# Tuning a nanobody against a cyclic nucleotide-binding protein

The target is a cyclic nucleotide-binding protein from unclassified Nitrosomonadales, possibly just one domain of it.

Target sequence: MDLVELFRHQVDLQTVPAGQVLFKEGERGNFMYVLMSGTAEIIIHNRVMETAVAGTIVGEMAIIDDNARSATVVAKSDCKFLPIERERFNFLVQRKPEFALHVMRVMVDRLRRTDAAL

Starting nanobody, numbered sequentially: QVQLQESGGGLVQPGGSLRLSCSASGSSFTIVKMGWYRQALGKQRELVANIYSSGSTNYIDSVKGRFTISRDNAKNMVYLQMNSLKPEDTAVYFCNAIAYDTDEPFTSYAYWGQGTQVTVSS

This is the structural model for those sequences.
Amino acid sequence: MDLVELFRHQVDLQTVPAGQVLFKEGERGNFMYVLMSGTAEIIIHNRVMETAVAGTIVGEMAIIDDNARSATVVAKSDCKFLPIERERFNFLVQRKPEFALHVMRVMVDRLRRTDAAL
Amino acid sequence: QVQLQESGGGLVQPGGSLRLSCSASGSSFTIVKMGWYRQALGKQRELVANIYSSGSTNYIDSVKGRFTISRDNAKNMVYLQMNSLKPEDTAVYFCNAIAYDTDEPFTSYAYWGQGTQVTVSS
Repeated sequence: MDLVELFRHQVDLQTVPAGQVLFKEGERGNFMYVLMSGTAEIIIHNRVMETAVAGTIVGEMAIIDDNARSATVVAKSDCKFLPIERERFNFLVQRKPEFALHVMRVMVDRLRRTDAAL
Repeated sequence: QVQLQESGGGLVQPGGSLRLSCSASGSSFTIVKMGWYRQALGKQRELVANIYSSGSTNYIDSVKGRFTISRDNAKNMVYLQMNSLKPEDTAVYFCNAIAYDTDEPFTSYAYWGQGTQVTVSS
């Protein structure tokens, strides 16, 4: 699923300059994000676990289980993120159930990567 | 679709106060963010303040401590309390909303009111 194409008509993108933090591990948050442009790093316990590119989802766990951020996300280049709060996430799933399957696949891939690094 | 209606503008002396109001109406929409922009004569429209549905706010530096944005989510209202007004605050003030159609949640739109004049003059 190409999320950049799916969300191509947005007027509320959050700009995060290179070197700046979108959110930190341990923070509370009510948004997940889609990286629309630029590159970022996903960091857990001071280790870079993933380089995020356009179309990457971050912060999805906080939407699903309402817990603190499990990772830090830092912009490597100037980034634009689409913030998605829980209510909008629910409408996205209702309108296009394939979106939920895509989020599940992202979570499975991250779980398998975390298992492999332990 | 969202329709925005501003009220509360007027003429006030320096140091005075005004409260702007903006109502949002329509069907099948969820508002992500509301805010106020202003446009002085011969200038480009500039942000004044935003408020998210979560209650998070953002202000430009020139109004911090003087202006307060607030929101009544039940009524779909946003307010701008403007205290200690200065002549340089003179402008047309526009209400803005960012919203998505609950039936089409993959796209968001900006909506604008018609504006309300604020004039700060002795």

Every structure and effect on binding here is a computational prediction, not a measurement.

## 1. P105E and F106V

True or false: P105E with F106V would boost the binder's affinity.

Prediction: False; computed affinity falls sharply. In the parent, CDR3 residue P105 rests against the target's F91, L92 and R95, while F106 touches L6, F7, L92, R95 and K96. The variant has no reliable pose. Adding charge and removing a ring probably suit this greasy patch poorly.

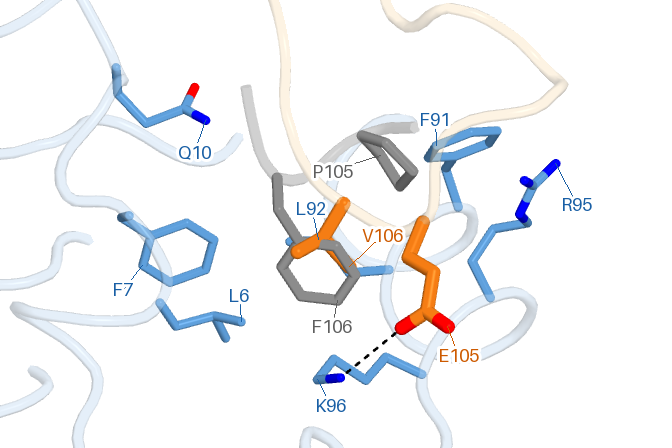
P105E and F106V near target F7, F91 and L92, with old side chains gray, new ones orange and target residues blue. Throughout, dashed lines are the polar contacts of just the one model drawn; the description keeps to bonds found in a majority of the models.

## 2. I98M, Y100R and P105D

Verdict on I98M, Y100R and P105D?

Prediction: Strongly detrimental. The parent's I98 touches the target's V11 and D12, and Y100 lies against R88 and F91. The variant cannot be placed confidently, perhaps because two charges replace side chains that covered F91.

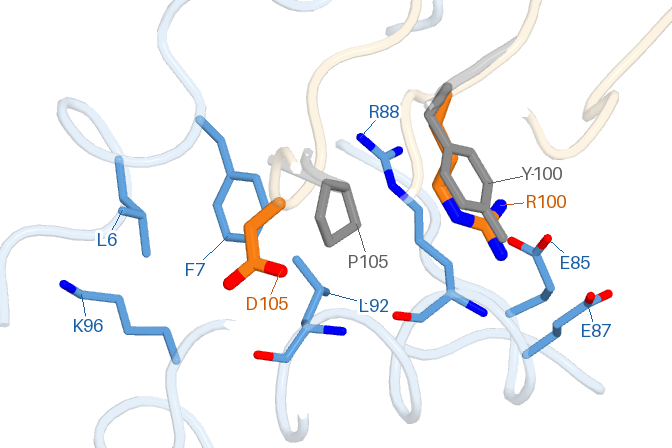
Y100R and P105D laid onto the parent's pose, near target R88 and L92.

## 3. I98V and Y100F

Should I98V with Y100F be considered a gain-of-binding variant?

Prediction: Yes, it gains modelled binding and becomes the parent. V98 still touches the target's V11 and D12. F100 stays against R88 and F91 but gives up tyrosine's hydrogen bond to the R88 backbone, suggesting the ring matters more than the hydroxyl.

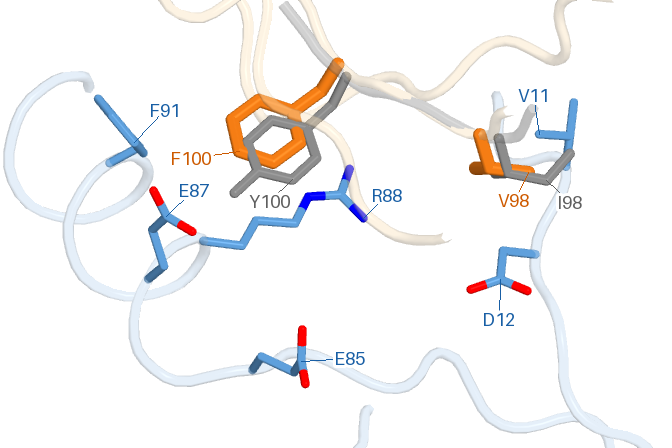
I98V and Y100F beside target V11, D12, R88 and F91.

## 4. S56T, T107S and S108D

True or false: S56T, T107S and S108D would raise affinity.

Prediction: True, computed affinity rises, and all three carry forward. In CDR2, T56 settles against the target's F31, which serine only grazed. S107 retains contact with H9. D108 keeps backbone bonds to the target's H9 and V11, loses a hydrogen bond to Q10, and adds one to D12's backbone plus a salt bridge to R88. Any of these may contribute.

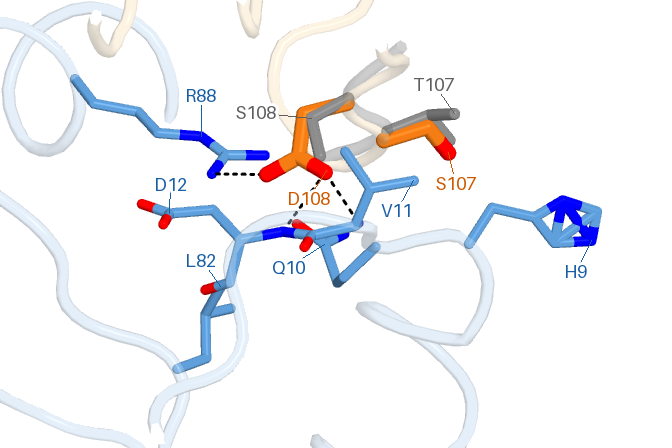
T107S and S108D near target H9, V11, D12 and R88.

## 5. S53R and T102I

Verdict on S53R with T102I?

Prediction: Neutral, so the parent stays. CDR2's S53 hydrogen-bonds to the target's E85; arginine holds E85 through a backbone bond and forms a salt bridge with E87. In CDR3, I102 touches F91 as threonine did. The new charge pair brings no evident net gain.

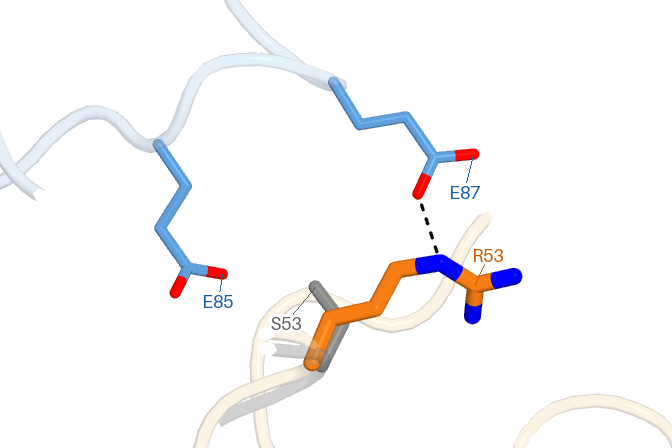
S53R beside target E85 and E87.

## 6. V32I, S53R and T102I

Should V32I, S53R and T102I be considered a gain-of-binding combination?

Prediction: No, modelled binding is unchanged. CDR1's V32 only brushes the target, whereas the longer isoleucine reaches R88. R53 again pairs with E87 and I102 with F91, so the added contact appears to offer little.

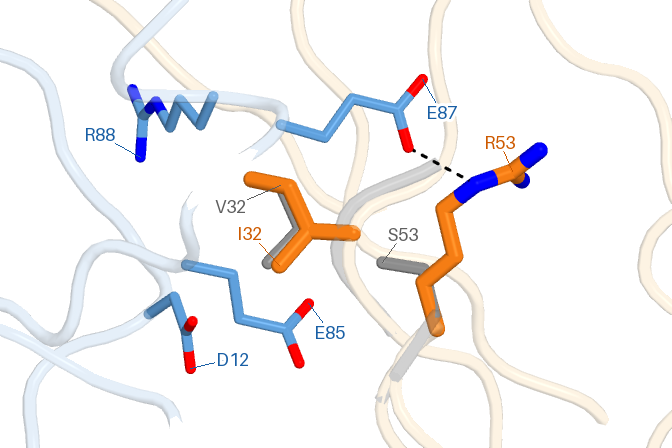
V32I and S53R near target E85, E87 and R88.

## 7. T30I, T102I and A110Q

True or false: T30I, T102I and A110Q would strengthen binding.

Prediction: False; computed affinity drops. CDR1's I30 and CDR3's I102 touch the target's F91, as both threonines did, and Q110 presses closer to V11. The binder's K33 and Y52 lose their packing against D12. Since T102I appeared in neutral variants, the other two mutations are likelier causes.

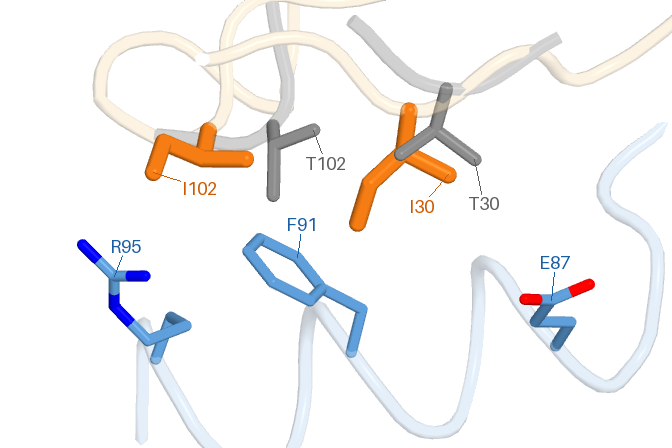
T30I and T102I near target E87, F91 and R95.

## 8. F100W, S107T and D108T

Verdict on F100W, S107T and D108T?

Prediction: Strongly detrimental. W100 extends beyond the target's R88 and F91 to E87, T107 still touches H9, and T108 cannot form the R88 salt bridge. The binder's Y52 also loses hold of D12 and E85. The bulkier ring may shift the fit, though no mutation is isolated.

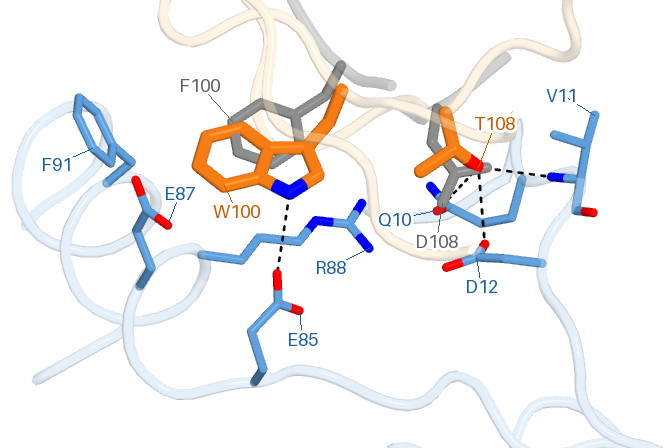
F100W and D108T near target D12, E87, R88 and F91.

## 9. V32I and T102I

Should V32I with T102I be considered a gain-of-binding variant?

Prediction: No, modelled binding is neutral. I32 again reaches the target's R88, and I102 stays on F91. Extra hydrophobic bulk at these positions seems tolerated but unrewarded.

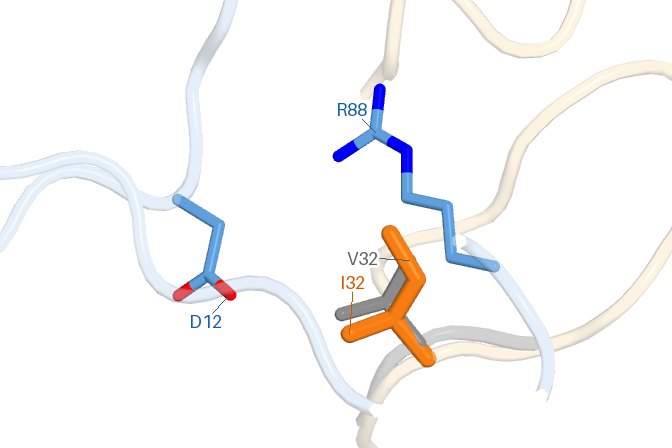
V32I near target D12 and R88.

## 10. S28G, T30S and S53R

True or false: S28G, T30S and S53R would boost affinity.

Prediction: True, computed affinity goes up, making this the parent. CDR1 position 28 has no lasting target contact before or after. S30 trades packing on the target's F91 for a hydrogen bond to E87, and R53 swaps its E85 bond for a salt bridge to E87. Earlier S53R variants were neutral, so the CDR1 changes may matter, alone or with the arginine.

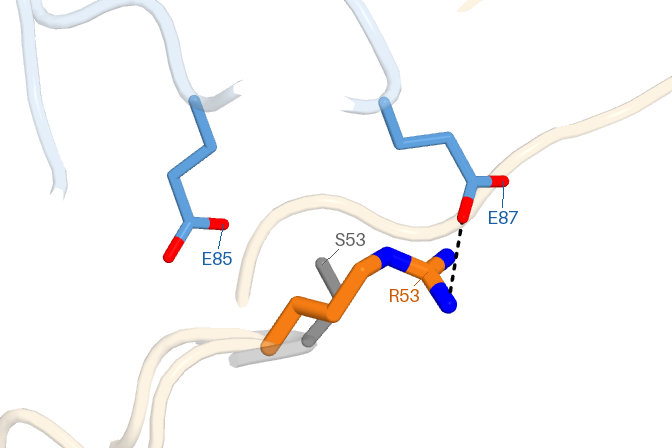
S53R alongside target E85 and E87.

## 11. F100E and F106I

Verdict on F100E with F106I?

Prediction: Strongly detrimental. One lost ring covered the target's R88 and F91; the other lay among L6, F7 and L92. No dependable pose emerges. Glutamate could in principle pair with R88, but is probably a poor partner for F91.

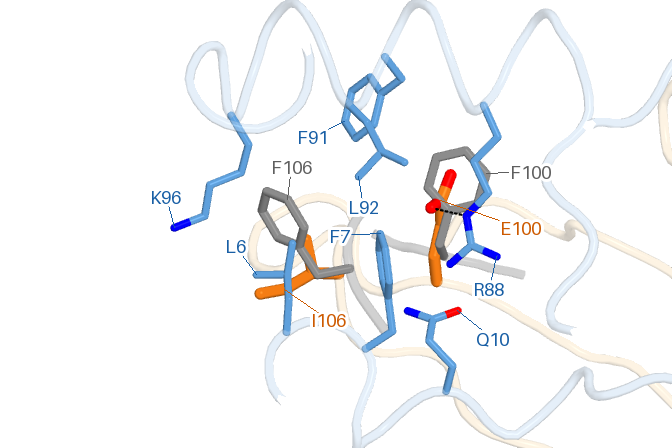
F100E and F106I near target F7, R88, F91 and L92.

## 12. Y52H, T56S and F100L

Should Y52H, T56S and F100L be considered a gain-of-binding combination?

Prediction: No, it loses much of its modelled binding. In CDR2, H52 keeps the target's F31 and touches E85, but drops tyrosine's D12 and P83 contacts. S56 only skims F31, and L100 holds R88 without F91. Smaller side chains seem to leave both aromatic target residues less well covered.

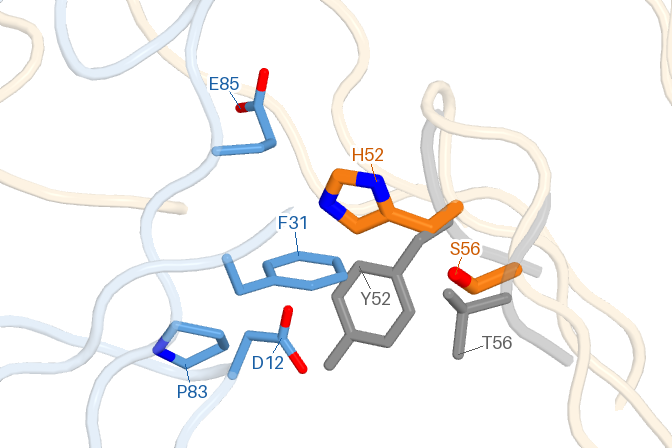
Y52H and T56S near target D12, F31, P83 and E85.

## 13. F100R, P105L and F106V

True or false: F100R, P105L and F106V would raise affinity.

Prediction: False; computed affinity plummets. All three parent residues cover the target's hydrophobic patch around F91 and L92, and the variant finds no convincing pose. Arginine may repel the target's R88, while losing proline may loosen CDR3.

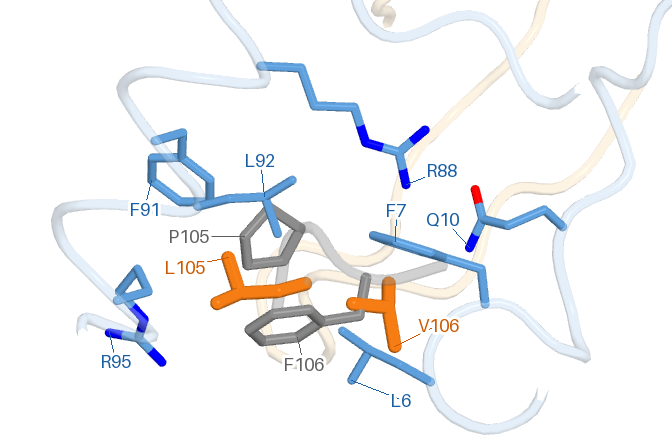
P105L and F106V near target F7, F91, L92 and R95.

## 14. S54E and F106I

Verdict on S54E with F106I?

Prediction: Neutral. In CDR2, E54 gives up serine's hydrogen bonds to the target's E85, bonding to N30 and touching F31 instead. I106 loses L92 and R95 but keeps L6, F7, K96 and the backbone bond to Q10. Isoleucine appears adequate here, which points to F100E as the main problem in variant 11.

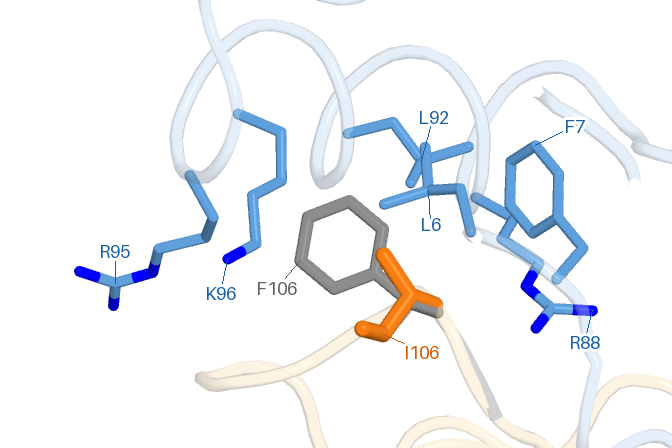
F106I among target L6, F7, L92, R95 and K96.

## 15. V32Q, Y52T and D108T

Should V32Q, Y52T and D108T be considered a gain-of-binding combination?

Prediction: No, modelled binding stays level. Q32 scarcely meets the target, and T52 keeps F31 but loses D12 and P83. T108 preserves the bonds to the H9 and V11 backbones, shedding both the R88 salt bridge and a like-charge approach to D12. Those effects may offset each other, and F100W now looks more suspect in variant 8.

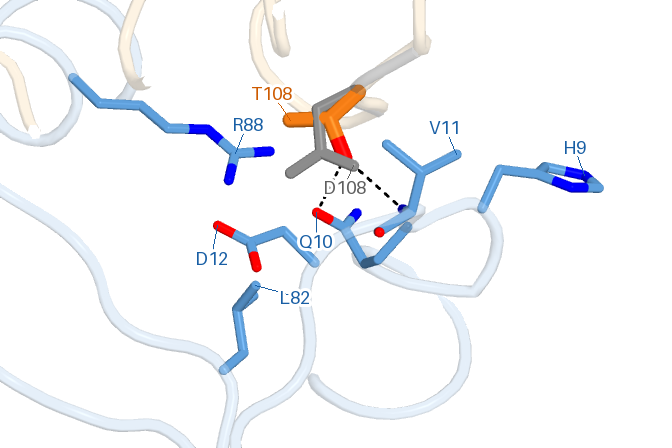
D108T near target H9, V11, D12 and R88.

## 16. F100Q and F106I

True or false: F100Q with F106I would strengthen binding.

Prediction: False; computed affinity falls steeply. Q100 touches the target's R88 but loses F91, while I106 makes the same contacts as in neutral variant 14. That implicates the missing ring at position 100.

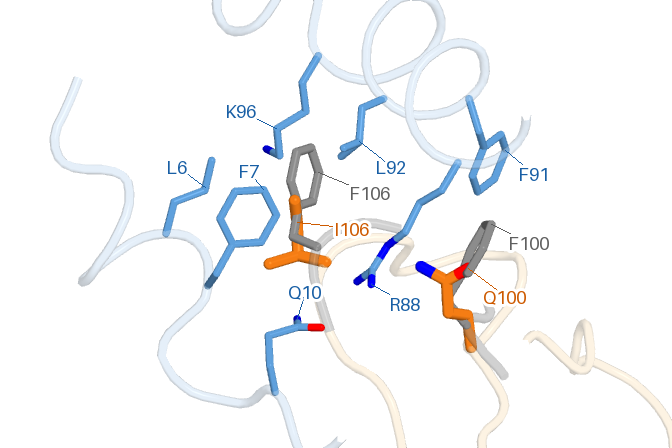
F100Q and F106I near target L6, F7, R88 and F91.

## 17. Y52M, S54Y and T102L

Verdict on Y52M, S54Y and T102L?

Prediction: Detrimental. M52 retains only the target's F31, Y54 touches N30 and E85 without serine's hydrogen bonds, and L102 keeps threonine's contacts. Similar losses were tolerated separately in variants 14 and 15, so their combination, or Y54's bulk, may be responsible.

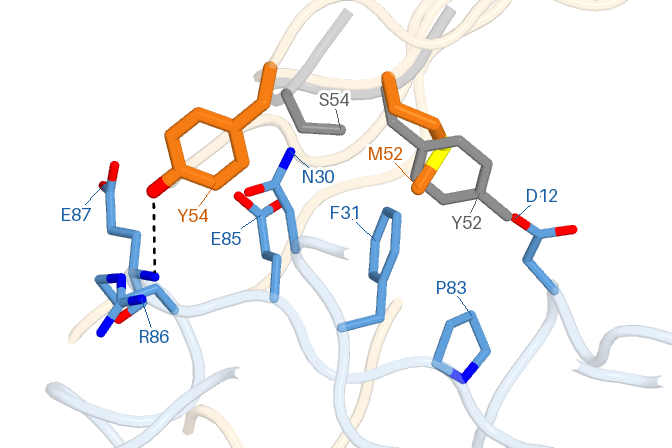
Y52M and S54Y near target D12, N30, F31 and E85.

## 18. R53E and S54F

Should R53E with S54F be considered a gain-of-binding variant?

Prediction: No, modelled binding weakens greatly. E53 replaces the salt bridge to the target's E87 with a negative charge close to both E85 and E87. F54 touches N30 and E85 but loses the hydrogen bonds. Repulsion is a plausible cause, with added bulk possibly contributing.

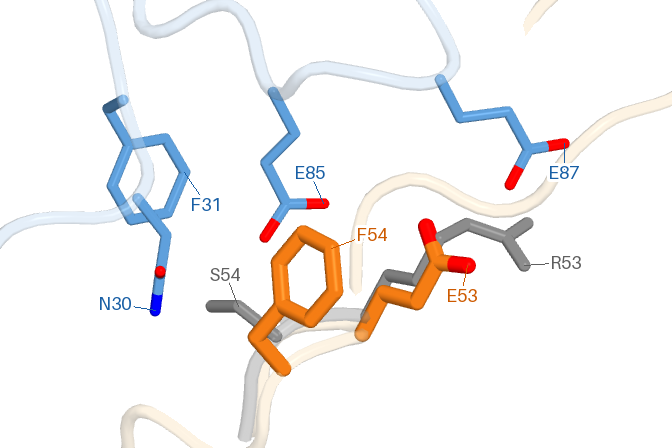
R53E and S54F near target N30, E85 and E87.

## What this target wants

The best design is variant 10, predicted to bind far better than the start. It carries S28G, T30S, S53R, S56T, I98V, Y100F, T107S and S108D.

Final sequence: QVQLQESGGGLVQPGGSLRLSCSASGSGFSIVKMGWYRQALGKQRELVANIYRSGTTNYIDSVKGRFTISRDNAKNMVYLQMNSLKPEDTAVYFCNAVAFDTDEPFSDYAYWGQGTQVTVSS

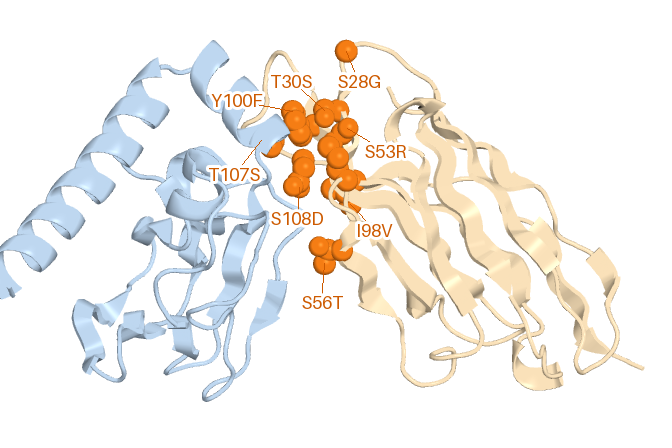
The final complex, target pale blue and binder pale orange, with side chains changed from the start as orange spheres.

The predictions favor a CDR3 that covers the target's hydrophobic patch: phenylalanine at 100 against R88 and F91, proline at 105 against F91 and L92, and phenylalanine, or perhaps isoleucine, at 106 against L6 and F7. Binder position 108 bonds to the backbone of the target's H9 and V11, and its salt bridge to R88 appears optional.

Around that core, they favor polar and positive partners for the target's acids: the binder's K33 and Y52 at D12, S30 and R53 at E87, and a small S54 at E85. The binder's Y52 and T56 cover F31, although Y52 seems replaceable.

The modelled results argue against charge at binder positions 100 and 105, an acid at 53, and bulky rings at 54. Every variant replacing F100 or P105 is predicted to bind far worse, though each carries other mutations too.